Researcher: The site on this plant glutathione S-transferase is a largely helical surface where greasy side chains lie among charged ones. A binder has to cover the former without stranding the latter away from water. Ours is a 78-residue minibinder with three helices.

The target sequence is: MGDDEEVKVFGMWASPYGRRVELALKLKGIPYEYIEEDLSNKSALLIKHNPVHQKIPVLVHNGKSIPESLVILEYIDETWRNNPILLSQDPYDRAMARFWAKFIDEKILSTTRKVSFTTGKEQEHAIEEVTEQLKLLENEVKGKA

The starting binder is: HDDDEEEDELLSDLIDRATRVFKRIIDRFKEDPDGRFLFIIIPSLLFQVAYLLMMRGEGNEEVKKFFREVIQFFDDPR

Modelled complex:
């Protein structure tokens, strides 16, 4: 029964969003098939499984396609409940975890791209900004005394 | 003085901060069974930081070392 379960991840090696899905499945101990996509030449399978955004990652679970890395992470956590949990059961802790994930995706990743694709003073400001944003994460992950 | 020298100092500060965040996440992962969501999200961000720095041709030894540590975590996240 379990040996016939289909779990596939469409991803791209350098994508942080695909890496999240793989790490979640590994922490859950769920075997999966990884499918590398060339984002300049997307496969028919990727377009079939995510026709709306045509982006990676996509999780395919028993023929059902789930796009969007954060949506996929919560699906994994709710689907494989007998394995270690990813999100706390506490509503406040869940909300704050989602808040920091949104901050990372909307602020830190955007600023990180500026470090790579700008020069001069704009780049210097971006480096300083990412460094300060990482300080905020450091304070959050120190935990409670 | 050379703009490359000033940039190298700023990049070193960034990598130093990223390394501290990464090490703290690894320590907290062992101690906090309910915090694993961020233990997935934050290392993936730190992977992107290192990868984009290497892509622009700034793959100095600090960036390379950090990148190897993050990749090893993805291969064996215990």

Modeller: All structures and outcomes here are predicted, and none is measured. Each mutant changes the binder and is compared with the working design, the best one so far.

Researcher: F73, in binder helix 3, rests on target L23. Does F73→M bring stronger predicted binding?

Modeller: No, predicted binding weakens sharply. M73 finds no steady contact, and the pose shifts. A flexible chain probably cannot replace the ring's broad face against the leucine.

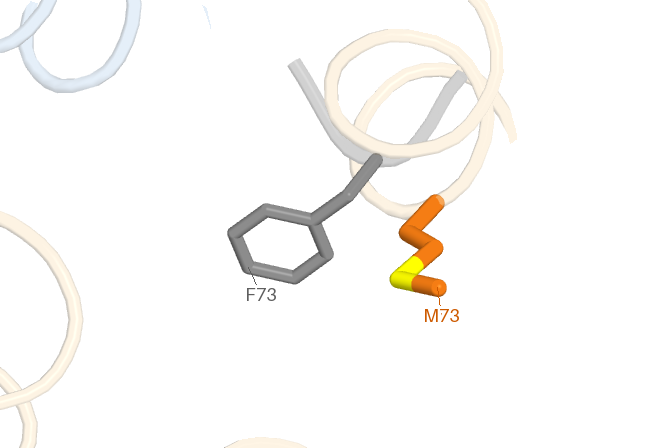
F73→M, with the old binder laid onto the new pose and no target residue near enough to draw; close-ups show old side chains gray, new ones orange and target residues blue. The close-ups each come from a single predicted structure, whose polar contacts are dashed; the description keeps to bonds found in a majority of the models.

Researcher: R24 in helix 1 touches target V141 and K142, and F47 in helix 2 touches target W13, A14 and R19. Is R24→E with F47→I a predicted improvement?

Modeller: No, a large step backward. E24 keeps both neighbours, but I47 retains only R19. Losing the ring's cover of W13 and A14 is a plausible cause, though the charge reversal may contribute.

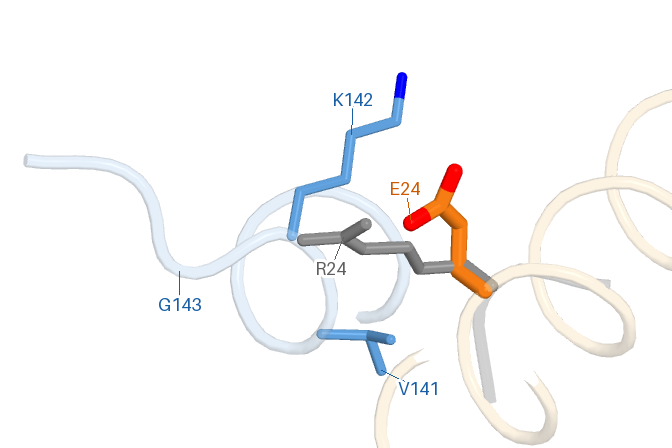
R24→E beside target V141, K142 and G143.

Researcher: In helix 2, L45 sits against target I104, I108 and L109, while L46 grazes target L134. Is L45→F with L46→Y a gain or a loss?

Modeller: A predicted loss. F45 adds L134 and L137, and Y46 still only skims the target. Helix 1 loses contacts with target E128, L134 and L27, so the added bulk may disturb its seating.

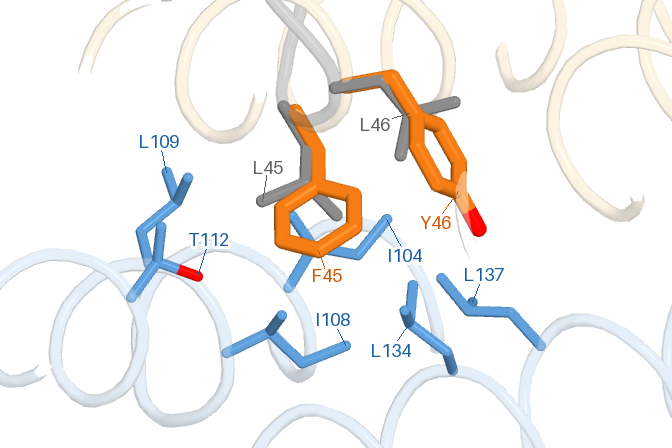
L45→F and L46→Y near target I104, I108, L109, L134 and L137.

Researcher: Back to F47, on target W13, A14 and R19. Does F47→D alone raise, lower or preserve binding?

Modeller: It lowers predicted binding greatly. D47 forms a salt bridge with R19 but, like isoleucine, leaves W13 and A14. This position seems to need a broad nonpolar surface more than a matching charge.

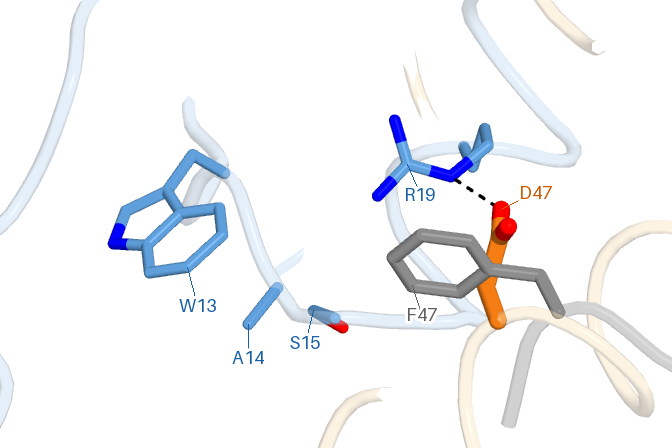
F47→D with target W13, A14, S15 and R19.

Researcher: In helix 2, S44 touches target P16, and Y51 lies on target W13 and A14. Does S44→W with Y51→L strengthen binding?

Modeller: No, the prediction is far worse. No reliable pose emerges, so there are no new contacts to read. Tryptophan may overfill the serine's space, but the two changes cannot be separated.

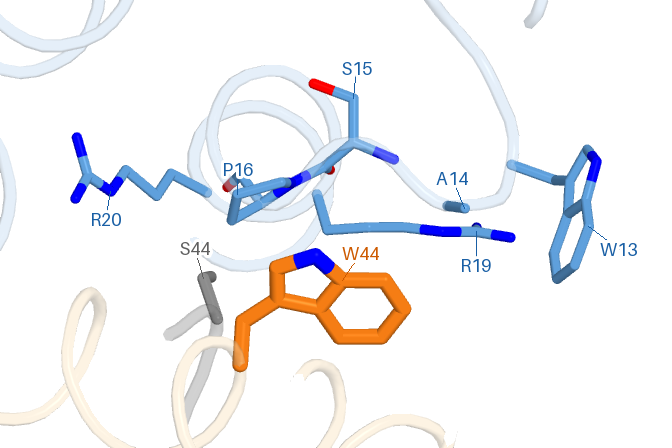
S44→W with target W13, P16, R19 and R20.

Researcher: L11 in helix 1 meets target I127, and P77 in the tail meets target L23 and L27. Is L11→F with P77→M an improvement?

Modeller: No, they are predicted to be roughly equal, so neither change is kept. F11 adds V115 and Q123, and M77 keeps the proline's partners. Binder F74 loses its backbone hydrogen bond to target K26, perhaps offsetting any benefit.

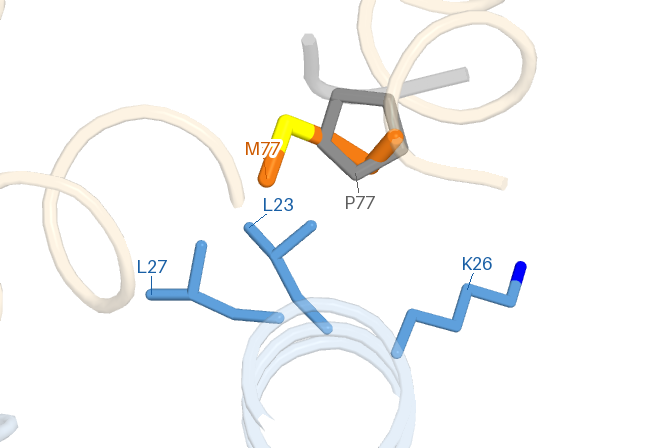
P77→M beside target L23, K26 and L27.

Researcher: L14 in helix 1 nestles against target I127, V130 and T131. Is L14→A a gain or a loss?

Modeller: A large predicted loss. Alanine only brushes I127, T131 and L134. Leucine's reach probably fills this nonpolar patch and holds helix 1 against the target.

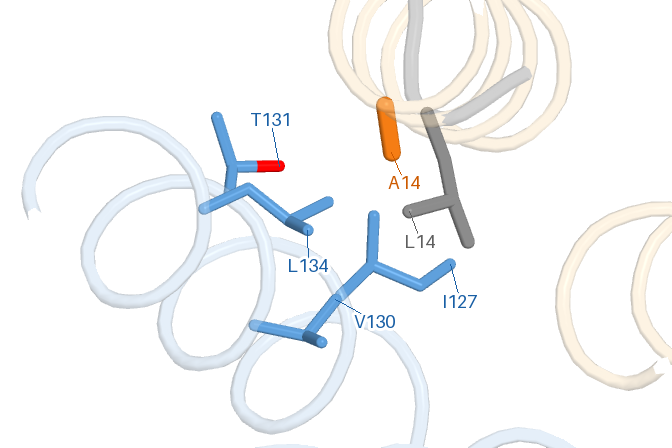
L14→A facing target I127, V130, T131 and L134.

Researcher: M55 in helix 2 has no consistent target contact. Does M55→R raise, lower or preserve binding?

Modeller: It raises predicted binding, and this mutant becomes the working design. R55 merely grazes target F117, which hardly explains the gain. A charged side chain may simply suit this edge position.

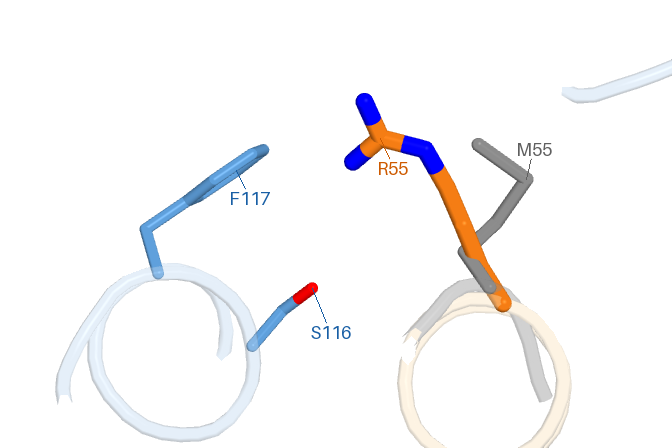
M55→R near target S116 and F117.

Researcher: In this working design, S44 touches target P16 and R20 and hydrogen-bonds to R20. Does S44→N give stronger binding?

Modeller: No, predicted binding is much weaker. N44 keeps P16 but loses R20 and the hydrogen bond. Polarity alone seems insufficient, and serine's small size probably matters too.

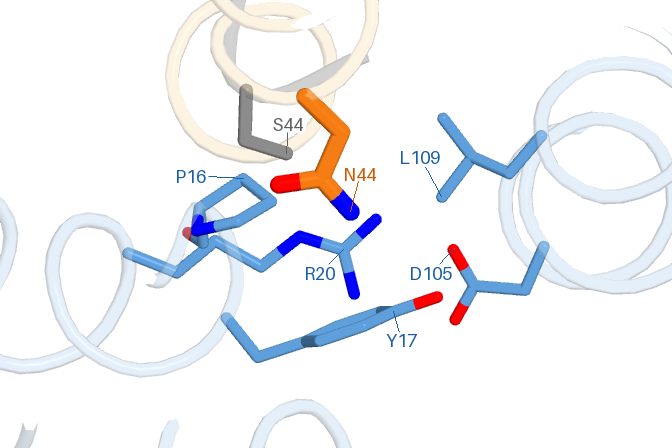
S44→N among target P16, Y17, R20, D105 and L109.

Researcher: S44 sits on target P16 and R20, and L45 on target I104, I108 and L109. Is S44→W with L45→W an improvement?

Modeller: No, a big predicted step backward. W44 lies on A14, S15, P16 and R19, without the R20 bond. W45 leaves I104, reaches L134 and hydrogen-bonds to T112. Binder L38 and I41 lose target A97 and L73 respectively, suggesting that the rings lever helix 2 out of place.

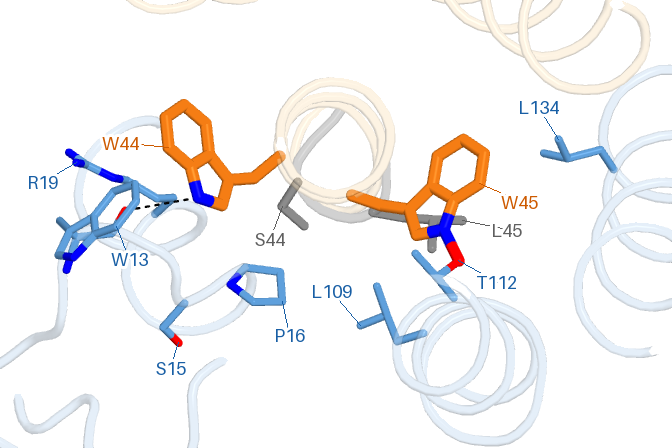
S44→W and L45→W with target W13, P16, R19, L109, T112 and L134.

Researcher: In helix 3, F67 touches target W13 and F73 touches target L23. Is F67→A with F73→W a gain or a loss?

Modeller: A loss, as modelled. A67 falls out of steady contact, W73 stays on L23, and binder P77 loses target L27. Either uncovering W13 or enlarging the ring at 73 could be responsible.

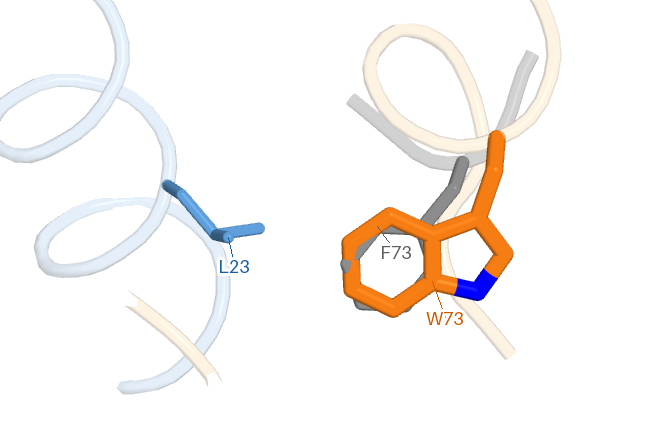
F73→W against target L23.

Researcher: L38, early in helix 2, contacts target A97 and W100. Does L38→A raise, lower or preserve binding?

Modeller: It lowers predicted binding sharply. A38 holds no steady contact, and binder I41 loses target L73. Leucine against the tryptophan ring probably anchors this end of the helix.

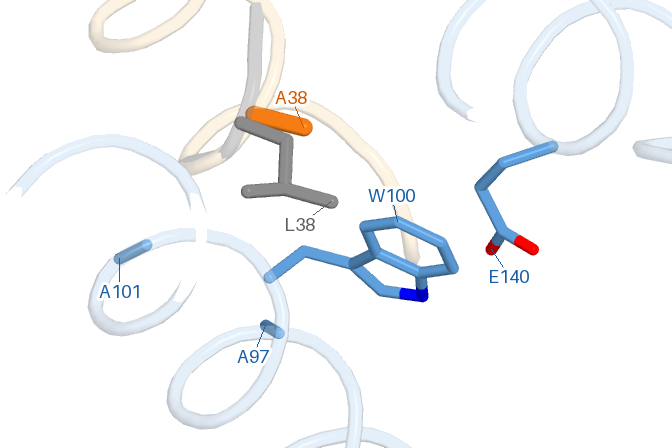
L38→A near target A97, W100, A101 and E140.

Researcher: F29 in helix 1 touches target L27. R36, in the following loop, lies on target L86 and shares a backbone hydrogen bond with it. Does F29→L with R36→S strengthen binding?

Modeller: Yes, stronger binding is predicted, and both changes join R55 in the working design. L29 leaves L27, while S36 keeps just the backbone bond. Binder P33 now meets target P84, and binder D34 hydrogen-bonds to the backbone of target I85. Less bulk may let the two loops settle together, though neither change can be credited alone.

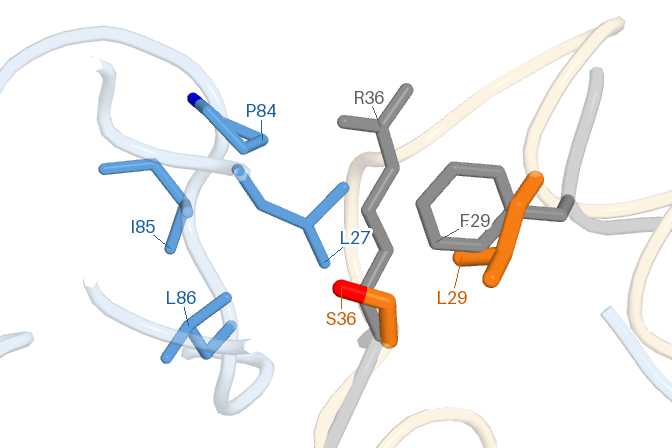
F29→L and R36→S with target L27, P84, I85 and L86.

Researcher: In helix 2, F39 touches target V141, and I41 reaches target R20, L70, L73, A101 and I104. Is F39→M with I41→V an improvement?

Modeller: No, the prediction is about level, and the working design stands. M39 keeps V141, while V41 retains only A101 and I104. Binder L38 picks up target A97 and A101, possibly compensating.

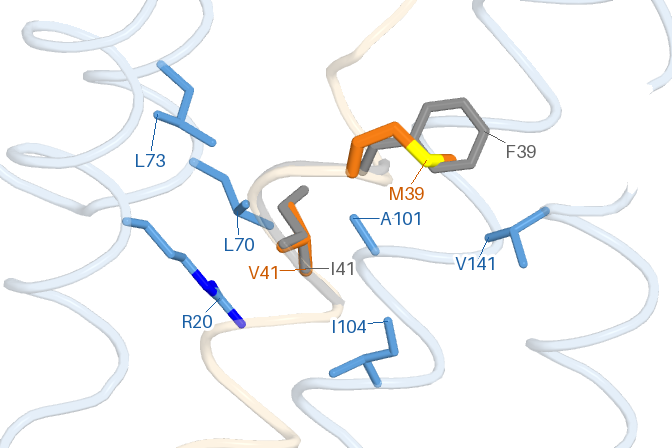
F39→M and I41→V with target R20, L70, L73, A101, I104 and V141.

Researcher: E7 in helix 1 skims target Q123, and I42 in helix 2 rests on target L137. Is E7→T with I42→A a gain or a loss?

Modeller: A predicted loss. T7 brushes Q123, E124 and I127, and A42 only grazes I104 and L137. Thinner nonpolar packing at 42 is the likelier cause, though it is not isolated.

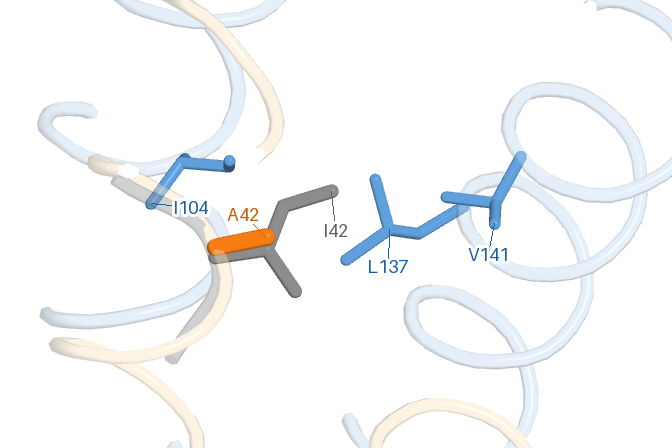
I42→A near target I104, L137 and V141.

Researcher: S36 bonds backbone to backbone with target L86, and F39 touches target V141. Does S36→A with F39→M raise, lower or preserve binding?

Modeller: It preserves predicted binding and is not carried forward. A36 makes backbone bonds with both I85 and L86, and M39 stays on V141. The serine hydroxyl appears dispensable, as expected for a backbone contact.

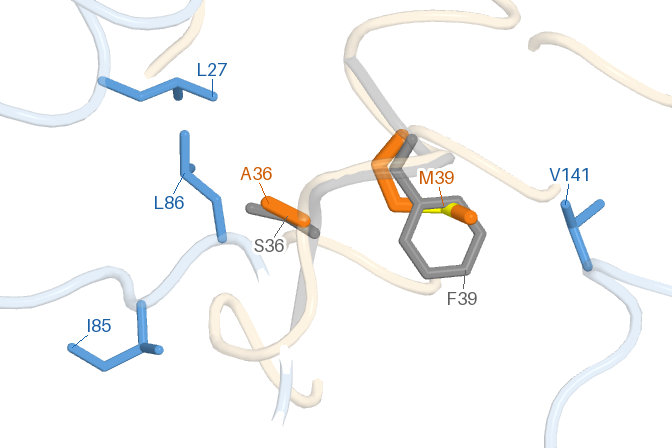
S36→A and F39→M with target L27, I85, L86 and V141.

Researcher: Does replacing that same ring on target V141 through F39→P give stronger binding?

Modeller: No, predicted binding matches the working design, which stays. P39 has no steady contact, so touching V141 from here seems to add little. Proline is often tolerated in a helix's first turn.

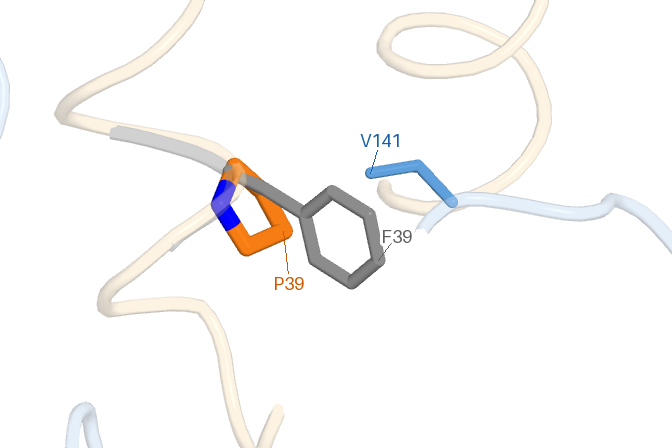
F39→P near target V141.

Researcher: I40 in helix 2 contacts target R20, L23, A24, L27, L73 and L86. Is I40→V an improvement?

Modeller: No, roughly equal in the prediction, so isoleucine stays. V40 keeps L23, A24 and L73, and binder P43 gains target L23. A slightly shorter branched side chain apparently covers enough of the pocket.

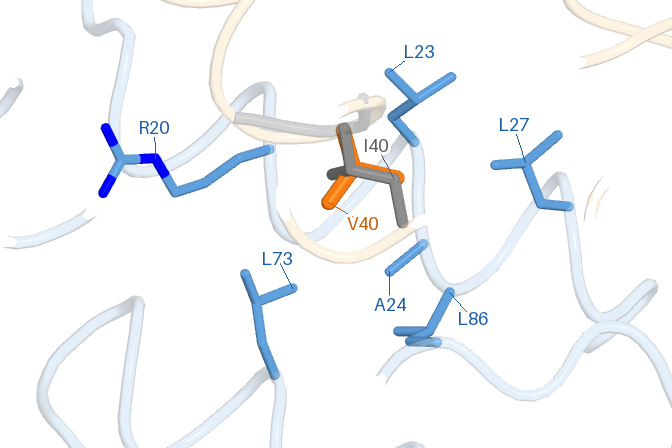
I40→V among target R20, L23, A24, L27, L73 and L86.

Researcher: E6 in helix 1 sits near the like charge of target E124, and Y51 lies on target W13 and A14. Is E6→R with Y51→R a gain or a loss?

Modeller: Seemingly neither; it is a predicted wash and is not adopted. R6 forms salt bridges with E124 and E128 but nears target K121. R51 keeps the tyrosine's partners and hydrogen-bonds to the A14 backbone. Packing lost by binder L46, V49 and L52 may cancel the polar gains.

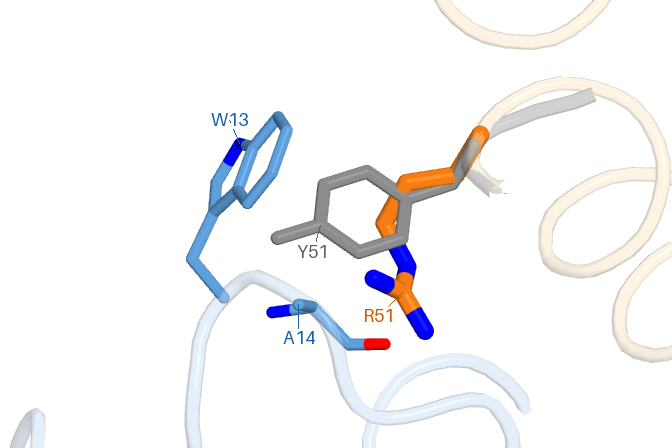
Y51→R beside target W13 and A14.

Researcher: Which design comes out best overall?

Modeller: The one carrying F29→L, R36→S and M55→R. It is predicted to bind better than the start, with a confidently modelled interface.

Its sequence is: HDDDEEEDELLSDLIDRATRVFKRIIDRLKEDPDGSFLFIIIPSLLFQVAYLLMRRGEGNEEVKKFFREVIQFFDDPR

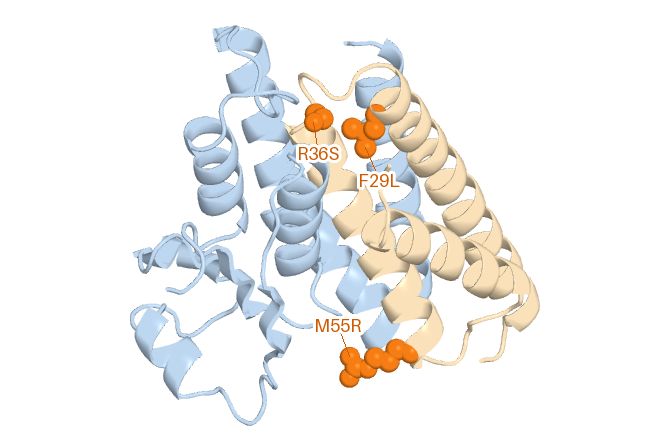
The final complex, with the target pale blue, the binder pale orange and side chains that differ from the start as orange spheres.

Researcher: What does this target want from a binder?

Modeller: The predictions favor well-fitted nonpolar side chains: leucine at binder 14 against target I127 and V130, leucine at 38 against target W100, and phenylalanines at 47 and 73 against target W13 and L23. Binder 44 does best as a small serine bonded to target R20. Paired changes suggest keeping L45 and I42 as well.

They also favor arginine at 55, and the smaller pair at 29 and 36, with the binder loop bonded to the backbone of target I85 and L86. Position 39 is permissive, and valine is tolerated at 40 and, alongside M39, at 41.

Avoid shrinking the leucine anchors to alanine, crowding 44 and 45, or trading the ring at 47 for a charge. Extra contacts and salt bridges do not by themselves improve predicted binding here.